Refining an antibody against a Paenibacillus integrase

The target is a site-specific integrase from Paenibacillus, possibly just one domain of it: MNYIQGFEAYLRSKDRSENTVSCYIRDVLQFIAWYRGKTEYGLDKWIELDGVEYKKVLQSTNQAILTINRKIASINVFSQWMHQQGYIKEEIHIEAVRNKVVRQYRVVRSRSFCR

The starting design is an antibody Fv: VH: EVQLQQSGPELVKPGASVKMSCKASGYTFTSDWMHWVKQKPGQGLEWIGYIGPRRGKTKYNEKFKGKATLTSDKSSSTAYMELSSLTSEDSAVYYCARDDTFEYWGQGTLVTVSA VL: DIVMTQSPATLSVTPGDRVSLSCRASQSILLLLHWYRQKSHESPRLLIKYADELDSGIPSRFSGSGSGSDFTLSINSVEPEDVGVYYCQNSNFDSDTFGSGTKLEIK

Here is the predicted structure of the unmutated complex.
């Protein structure tokens, strides 16, 4: 099932910029690829545990916490849309990574949210 | 290092079947789909199908339904493809490729169908 | 099925040239487009994934652009080792299709 095409249409109906739509789509595609590889199920079988596991995968990478939390937010929006469409029974919510130590990192902030 | 080692070349007669293998090594974290690709001499690439590593879920290009059969053996980390009712049109190099981005390719198995 | 159309079929260039290879999908595939190079007698090699992400170890002279249905692979200064056939691939999870390829050769 090609959920991502419907999600793109949904985001465009919300007057999101091209860069913002591309951002959500890239983050969700990464999750979908992981979900397929890990579970071998269709997204209609997506459950809360899958979200918890993906968060752990993201945390095992060299990505900044802000980047990880952006990806989590994208997936949560996708879950809300999937639920609104009736594709999944329950909305899946992934909790953001908590920053236990506040550090000031030198970060080159992109003008685009997703790059 | 991820490696995909395919079985050696096959010379077979029309009407016979052949079963080839693709052994994965160096894979440690993500369990990803194994794809199979056909390339006739001097021609382009043609996707045959995939098999999932955990549940053995398969999907075939409609052109190859009834021609190709994909199986796997988790204990040996080996994927298999069997081609049946061989004709000269089946003479080709057959590749296995891992991950939905086809990041890793085997070296190819040459199948020659000759009377 | 989604048809992937590559152009040109053959591209003859001089080392140092900037080149662009075109790939068009018959319908939108968003960012699910990958590029491969196949050198003579070798397996294909992933160059670019998801339209614009260089695979590890690929020289920075390669770049990808596009989304939706029109995609471009660019080489900003062709080197002799870049000779080969370049394929684009739709990697929509429900079906995969390759373009017919663009042969890059040195004149």
């Amino acid at each position: 099932m090609n959920y991502i095409q419907g999600f793109e249409a949904y985001l465009r109906s919300k007057d999101r910029s091209e860069n913002t739509v591309s951002c959500y789509i890239r983050d969700v595609l990464q999750f979908i690829a992981w979900y397929r590889g890990k579970t071998e199920y269709g997204l209609d079988k997506w459950i809360e545990l899958d979200g918890v596991e993906y968060k752990k995968v993201l945390q095992s990478t060299n990505q900044a916490i802000l980047t990880i939390n952006r990806k989590i937010a994208s997936i949560n929006v996708f879950s809300q849309w999937m639920h609104q469409q009736g594709y999944i029974k329950e909305e899946i919510h992934i909790e953001a990574v908590r920053n236990k130590v506040v550090r000031q990192y030198r970060v080159v902030r992109s003008r685009s949210f997703c790059r | 290092e991820v490696q995909l080692q395919q079985s050696g070349p096959e010379l077979v007669k029309p009407g016979a079947s052949v079963k080839m293998s693709c052994k994965a090594s160096g894979y440690t974290f993500t369990s990803d789909w194994m794809h199979w690709v056909k390339q006739k001499p001097g021609q382009g690439l043609e996707w045959i199908g995939y098999i999932g590593p955990r549940r053995g879920k398969t999907k075939y290009n409609e052109k190859f339904k009834g021609k190709a059969t994909l199986t796997s053996d988790k204990s040996s980390s080996t994927a298999y493809m069997e081609l049946s009712s061989l004709t000269s049109e089946d003479s080709a190099v057959y590749y296995c490729a891992r991950d939905d981005t086809f990041e890793y390719w085997g070296q190819g198995t040459l199948v020659t169908v000759s009377a | 099925d989604i048809v992937m159309t590559q152009s040109p079929a053959t591209l003859s260039v001089t080392p140092g040239d900037r080149v662009s290879l075109s790939c068009r999908a018959s319908q939108s595939i968003l960012l699910l487009l990958h590029w491969y190079r196949q050198k003579s007698h070798e397996s294909p090699r992933l160059l670019i994934k998801y339209a614009d992400e260089l695979d590890s170890g690929i020289p920075s002279r390669f770049s990808g652009s596009g989304s939706g249905s029109d995609f471009t692979l660019s080489i900003n200064s062709v080197e002799p080792e870049d000779v080969g056939v370049y394929y684009c691939q739709n990697s929509n999870f429900d079906s995969d299709t390759f373009g017919s390829g663009t042969k890059l050769e040195i004149k």

At the outset, it has no dependable placement on the target. All structures and binding changes here are predicted, not measured. Antibody residues are marked HC (heavy chain) or LC (light chain) and numbered sequentially along each chain; unmarked residues are the target's. Each variant is compared with the baseline, the best design up to that point.

If we introduce HC Tyr50Asp in CDR-H2, should we expect the binder to improve?

Result: Yes, a large improvement is expected. The antibody now settles into a defined position, with the new aspartate forming a salt bridge to helical Arg36. Pairing opposite charges plausibly anchors it. This becomes the baseline.

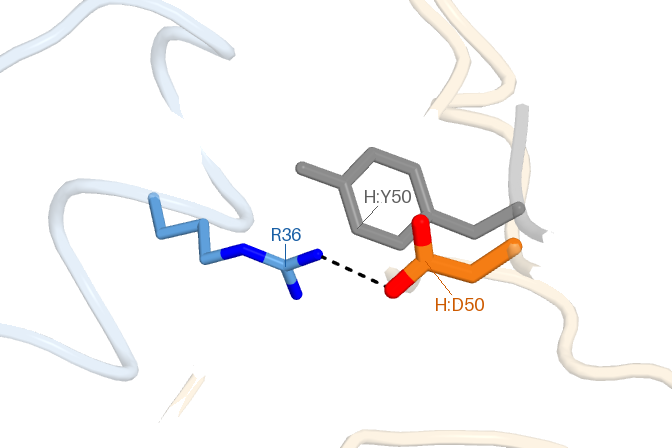
HC Tyr50Asp near Arg36, with the old side chain gray, the new one orange and target residues blue. Throughout, dashed lines are the polar contacts of just the one model drawn; a bond that most other predictions lack is treated as absent in the text.

Would HC Ser31Asn, HC Trp33Asn and LC Leu30Ile together be a step backward?

Result: Yes, predicted binding worsens sharply. HC Ser31 only grazed Gly37, but HC Trp33 lay against Arg36 and Glu40 and hydrogen-bonded to the Arg36 backbone, while LC Leu30 covered Ile4, Gln5 and Glu8. The variant has no reliable placement, and the blame cannot be divided.

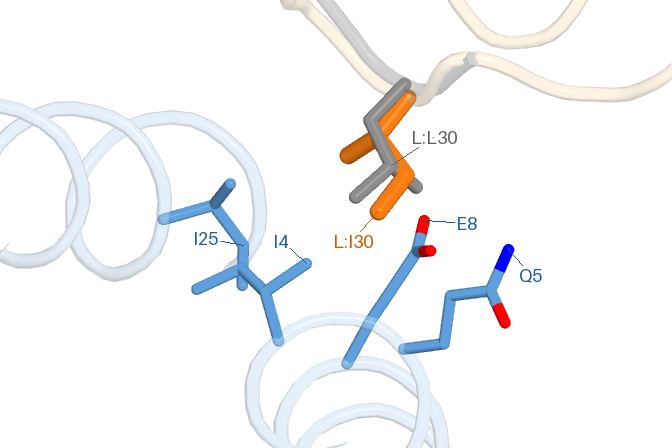
LC Leu30Ile beside Ile4, Gln5, Glu8 and Ile25.

Which label suits HC Gly56Asn with HC Asp100Trp: beneficial, detrimental or neutral?

Result: Strongly detrimental, by prediction. HC Gly56 sat at the edge of Glu40, and HC Asp100 in CDR-H3 formed a salt bridge with Arg36. The complex is now poorly defined, perhaps because a bulky, uncharged ring cannot replace that charge pair.

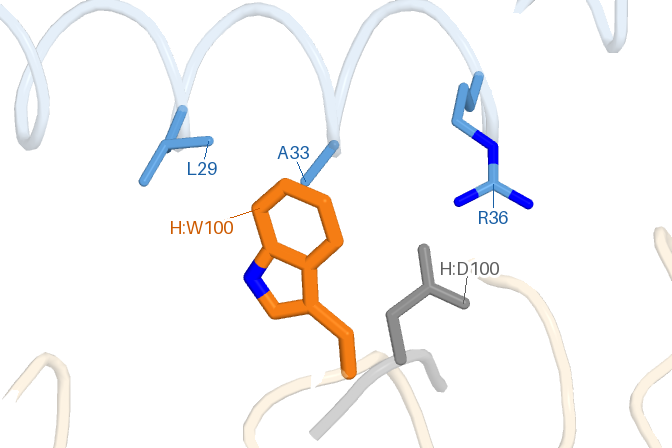
HC Asp100Trp with Leu29, Ala33 and Arg36.

Suppose we swap in HC Pro53Gln, LC Asp52Tyr and LC Phe93Met. Is that an upgrade?

Result: No, a predicted downgrade. HC Gln53 adds a backbone hydrogen bond to Glu40, which proline hardly reached. However, LC Tyr52 trades a salt bridge with Arg26 for a hydrogen bond and packing, and LC Met93 keeps only Ile32 from the phenylalanine's patch of Met1, Leu29 and Ile32. The thinner hydrophobic contact may contribute.

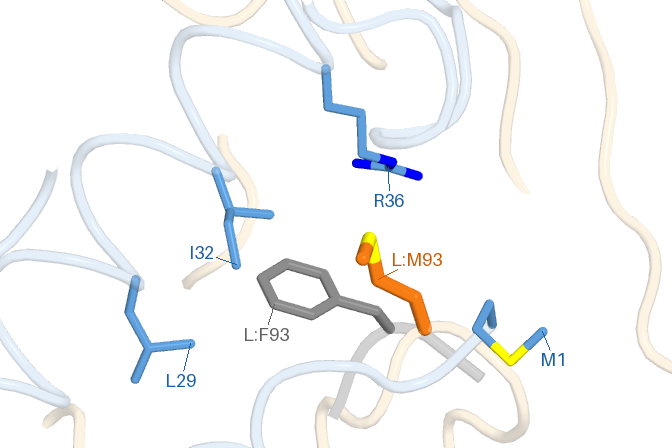
LC Phe93Met among Met1, Leu29, Ile32 and Arg36.

Is HC Pro53Thr with LC Leu30Tyr a gain or a loss for binding?

Result: A predicted gain. Unlike proline, HC Thr53 has a backbone NH, and its backbone hydrogen-bonds to Glu40. In CDR-L1, LC Tyr30 keeps the leucine's contacts, extends to Met1 and Ile25, and hydrogen-bonds to Glu8. A ring with a polar tip seems suited to this mixed surface, though either edit could drive the gain. Both enter the baseline.

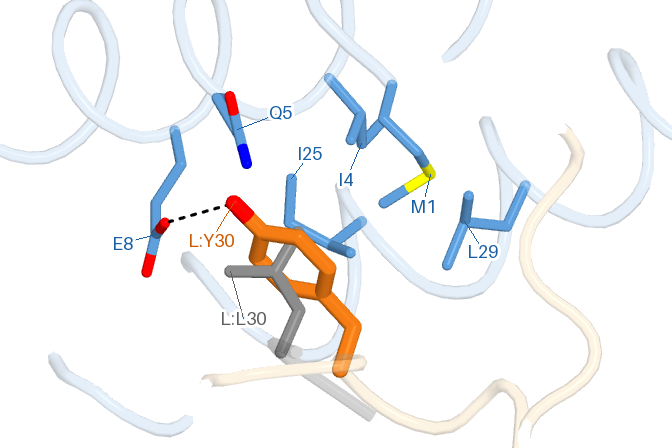
LC Leu30Tyr with Met1, Ile4, Gln5, Glu8, Ile25 and Leu29.

We need a binder at least as good as the baseline. Does HC Asp100Phe clear that bar?

Result: No, it is predicted to fall short. The ring rests on Ala33, but the salt bridges from HC Asp100 and HC Asp50 to Arg36 both disappear. New contacts from LC Tyr50 and LC Glu53 to Gln30 apparently cannot compensate.

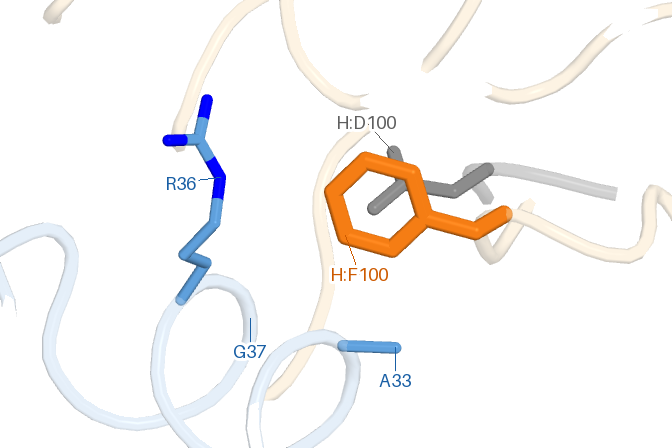
HC Asp100Phe near Ala33, Arg36 and Gly37.

If we introduce LC Leu32Gln, should we expect an improvement?

Result: No, expect no meaningful change. The leucine touched Met1 and Leu29, whereas glutamine retains only Leu29. This position seems to tolerate a polar side chain, but the edit is not kept.

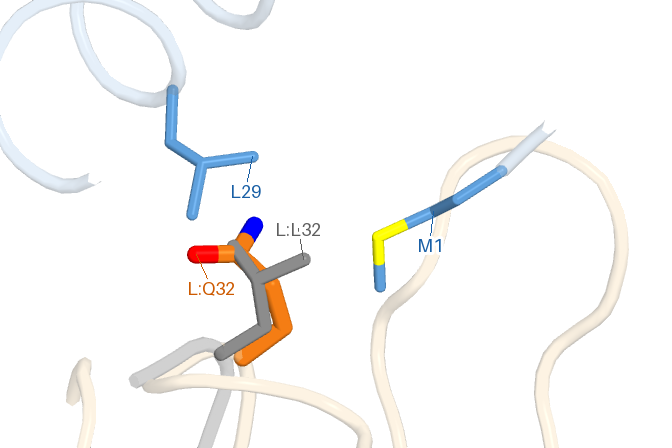
LC Leu32Gln beside Met1 and Leu29.

Would combining HC Ser31Asn, HC Asp100Phe and LC Leu32Ala set the binder back?

Result: Yes, modelled binding is much worse, with no settled position. The original residues skimmed Gly37, paired with Arg36, and touched Met1 and Leu29, respectively. HC Asp100Phe is a suspect, having hurt alone, but does not explain the whole drop.

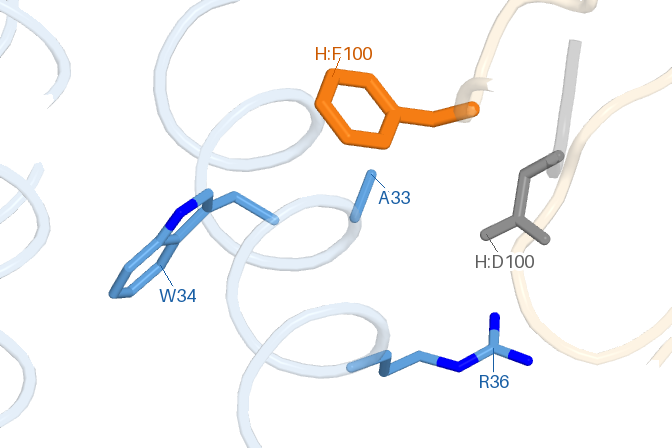
HC Asp100Phe with Ala33, Trp34 and Arg36.

Is HC Gly52Leu beneficial, detrimental or neutral?

Result: Strongly detrimental in the prediction. This CDR-H2 glycine made only glancing contact with Glu40, yet with leucine the antibody no longer docks convincingly. The loop may need glycine's small size or backbone flexibility.

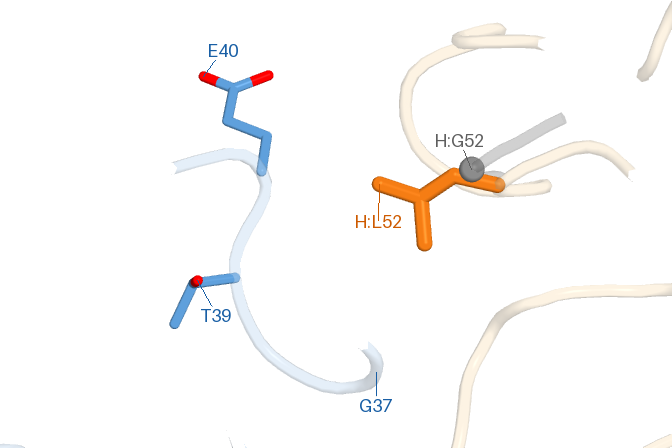
HC Gly52Leu near Gly37, Thr39 and Glu40.

Suppose we pair HC Lys57Thr with HC Asp100Phe. Would that be an upgrade?

Result: No, a downgrade is expected. Where lysine just brushed Glu40, HC Thr57 hydrogen-bonds to it through backbone and side chain. HC Phe100 again meets Ala33, and both aspartate bridges to Arg36 vanish. The resemblance to HC Asp100Phe alone implicates that edit.

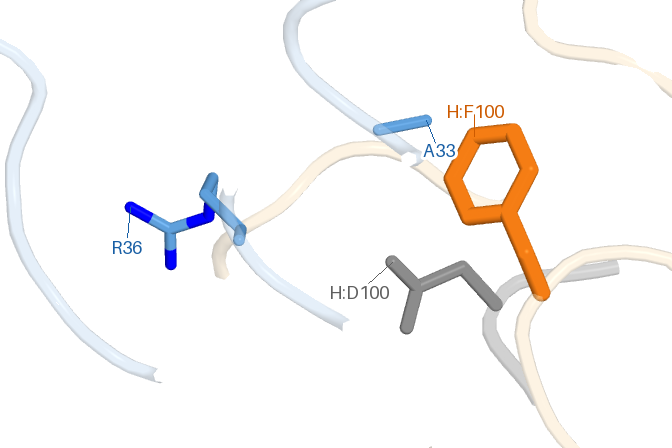
HC Asp100Phe beside Ala33 and Arg36.

Do HC Trp33Gln, LC Leu32Ala and LC Asn92Tyr add up to a gain or a loss?

Result: A computed gain. In CDR-L3, LC Asn92 touched only Met1; tyrosine lies against Ile4 and Leu29 and hydrogen-bonds to Asn2. LC Ala32 largely withdraws from Met1 and Leu29, possibly making room for the ring. HC Gln33 gives up the tryptophan's hold on Arg36 and Glu40, and HC Asp50 loses its salt bridge, while the backbones of HC Gly56 and HC Lys57 now bond to Glu40. No edit can be credited alone, and all three join the baseline.

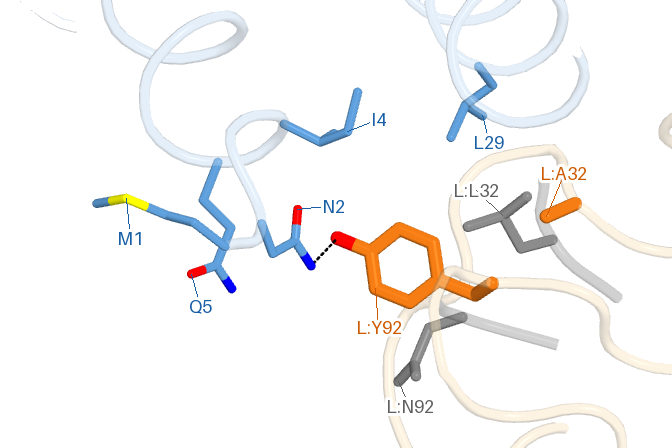
LC Asn92Tyr and LC Leu32Ala with Met1, Asn2, Ile4, Gln5 and Leu29.

Does a variant with HC Asp100Lys, LC Tyr92Lys and LC Asp94Pro at least match the baseline?

Result: No, it is predicted to fall far short, and its placement is uncertain. In this baseline HC Asp100 rests on Ala33, LC Tyr92 engages Asn2, Ile4 and Leu29, and LC Asp94 supplies the salt bridge to Arg36. Removing two acids and adding two lysines probably suits that arginine's surroundings poorly.

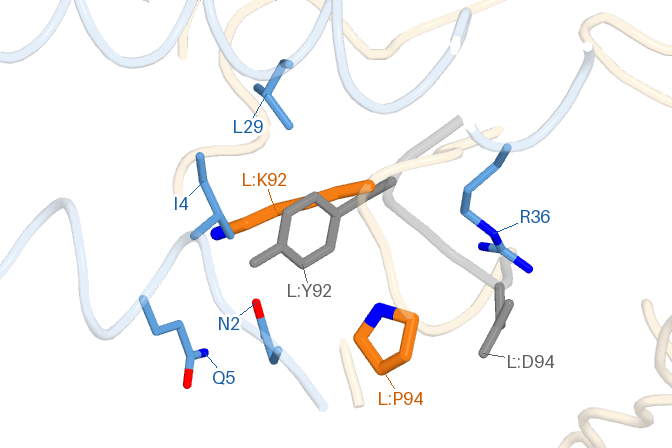
LC Tyr92Lys and LC Asp94Pro with Asn2, Ile4, Gln5, Leu29 and Arg36.

If we introduce HC Lys57Thr by itself, should we expect the binder to improve?

Result: Yes, improvement is expected. Threonine preserves the lysine's packing and backbone bond to Glu40 and adds a side-chain hydrogen bond. A short hydroxyl-bearing residue seems to fit this carboxylate better than a long, flexible cation. The edit joins the baseline.

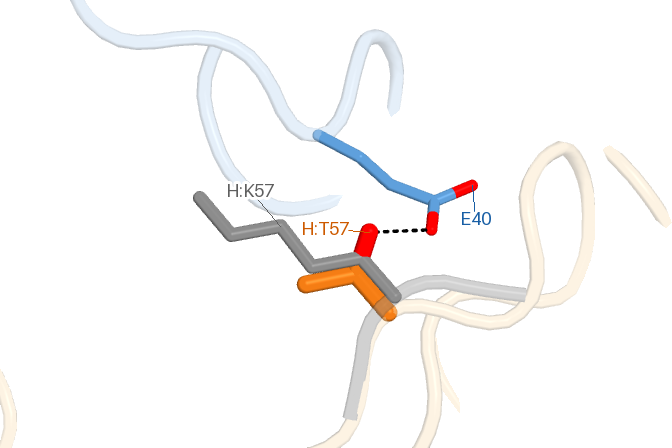
HC Lys57Thr beside Glu40.

Would HC Ser31Asn alone be a step backward?

Result: No, the prediction is more like standing still. In CDR-H1, asparagine hydrogen-bonds to Lys38, which serine only skirted, but an exposed bond may gain little over bonding to water. Serine stays.

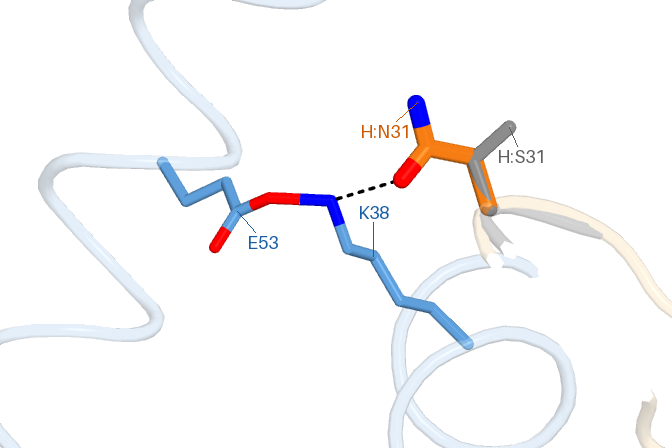
HC Ser31Asn with the target's Lys38 and Glu53.

Which label fits HC Gly52Lys: beneficial, detrimental or neutral?

Result: Detrimental, by a wide predicted margin. Glycine lay just within reach of Glu40; lysine presses on Thr39 instead. HC Arg55 gains a salt bridge to Glu40, but the backbones of HC Arg54, HC Arg55 and HC Gly56 all lose their bonds to it. As suspected for leucine, a large side chain probably disturbs the loop's fit.

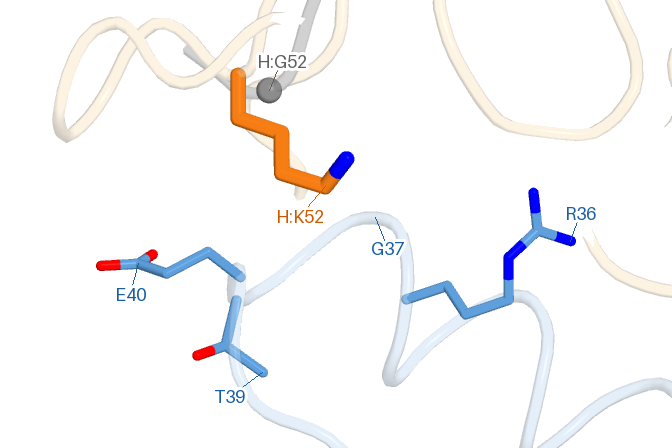
HC Gly52Lys among Arg36, Gly37, Thr39 and Glu40.

Suppose we swap in HC Arg55Ser, LC Asp52Arg and LC Tyr92Val. Is that an upgrade?

Result: No, a steep predicted downgrade, with no trustworthy docking. HC Arg55 lay along Glu40 and Tyr41, LC Asp52 paired with Arg26, and LC Tyr92 spanned Asn2, Ile4 and Leu29. Shrinking two contacting side chains and setting arginine against arginine could each do harm.

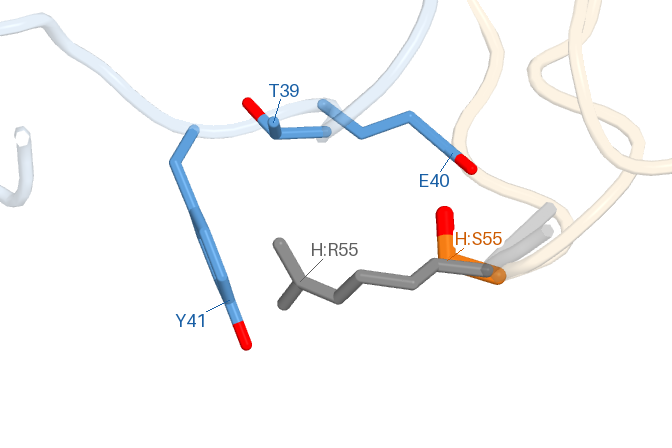
HC Arg55Ser, laid onto the earlier design's pose, with Thr39, Glu40 and Tyr41.

Are HC Asp32His, LC Leu31Gly and LC Asp52Val together a gain or a loss?

Result: A gain, as modelled. HC His32 makes no consistent contact, where aspartate grazed Gly37. LC Gly31 gives up most of the leucine's contact with Arg26, and LC Val52 in CDR-L2 nestles against that arginine in place of a salt bridge. LC Tyr50 gains Leu29, while LC Glu53 switches from Arg26 to Lys71, despite nearing the like-charged Asp27. The light chain may seat better, though the contacts offer no clear explanation. All three edits are kept.

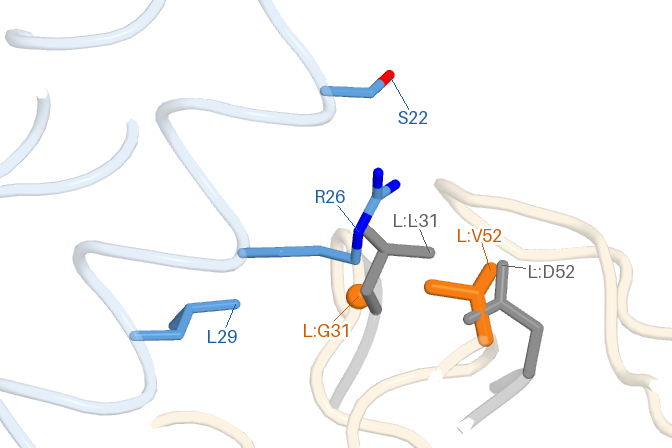
LC Leu31Gly and LC Asp52Val with Ser22, Arg26 and Leu29.

Do HC Gly52Ala, LC Tyr50His and LC Tyr92Ile give a binder at least as good as the baseline?

Result: No, the prediction falls well short and leaves the placement unresolved. The edits remove the glycine near Glu40, the tyrosine covering Leu29 and Gln30, and the tyrosine reaching Asn2, Ile4 and Leu29. Any could be responsible.

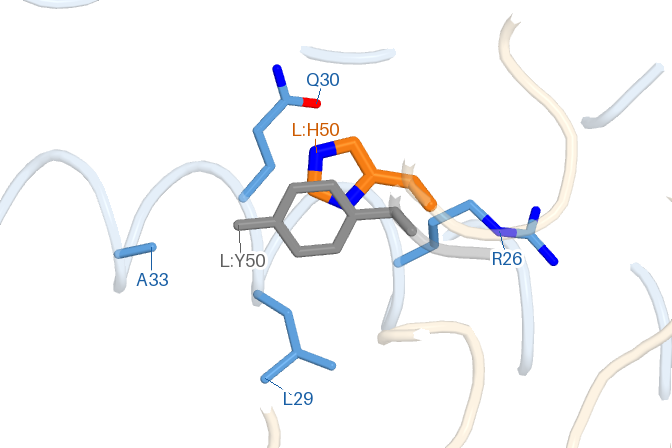
LC Tyr50His with Arg26, Leu29, Gln30 and Ala33.

The best design overall carries HC Asp32His, Trp33Gln, Tyr50Asp, Pro53Thr and Lys57Thr, plus LC Leu30Tyr, Leu31Gly, Leu32Ala, Asp52Val and Asn92Tyr. It has a well-defined modelled interface and is predicted to bind far better than the start: VH: EVQLQQSGPELVKPGASVKMSCKASGYTFTSHQMHWVKQKPGQGLEWIGDIGTRRGTTKYNEKFKGKATLTSDKSSSTAYMELSSLTSEDSAVYYCARDDTFEYWGQGTLVTVSA VL: DIVMTQSPATLSVTPGDRVSLSCRASQSIYGALHWYRQKSHESPRLLIKYAVELDSGIPSRFSGSGSGSDFTLSINSVEPEDVGVYYCQNSYFDSDTFGSGTKLEIK

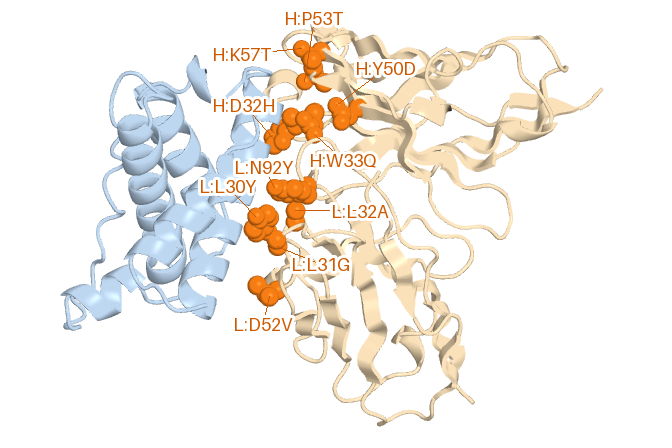
The whole final complex, with the target pale blue, the binder pale orange and side chains that differ from the start as orange spheres.

What does this target want from a binder? The predictions favor a CDR-H2 loop that surrounds the loop residue Glu40 with backbone hydrogen bonds from HC positions 54 to 57, with threonine at HC 57 and glycine at HC 52. Nearby, HC Arg55 engages Tyr41, and HC Ser31 bonds to Lys38.

They also favor aromatic cover for the target's N-terminus and helical face: LC Tyr30 on Ile4, Glu8 and Ile25, LC Tyr92 on Asn2, Ile4 and Leu29, LC Tyr50 on Leu29 and Gln30, and LC Phe93 on Met1 and Asn2. The evidence for these comes from combined edits. Arg36 seems to want an acidic partner, ultimately LC Asp94, whereas Arg26 accepts nonpolar contact from LC Val52, and LC Glu53 pairs with Lys71.

The predictions argue against large side chains at HC 52 and a ring in place of HC Asp100, and more tentatively against replacing LC Tyr92 or adding positive charge near Arg26 and Arg36.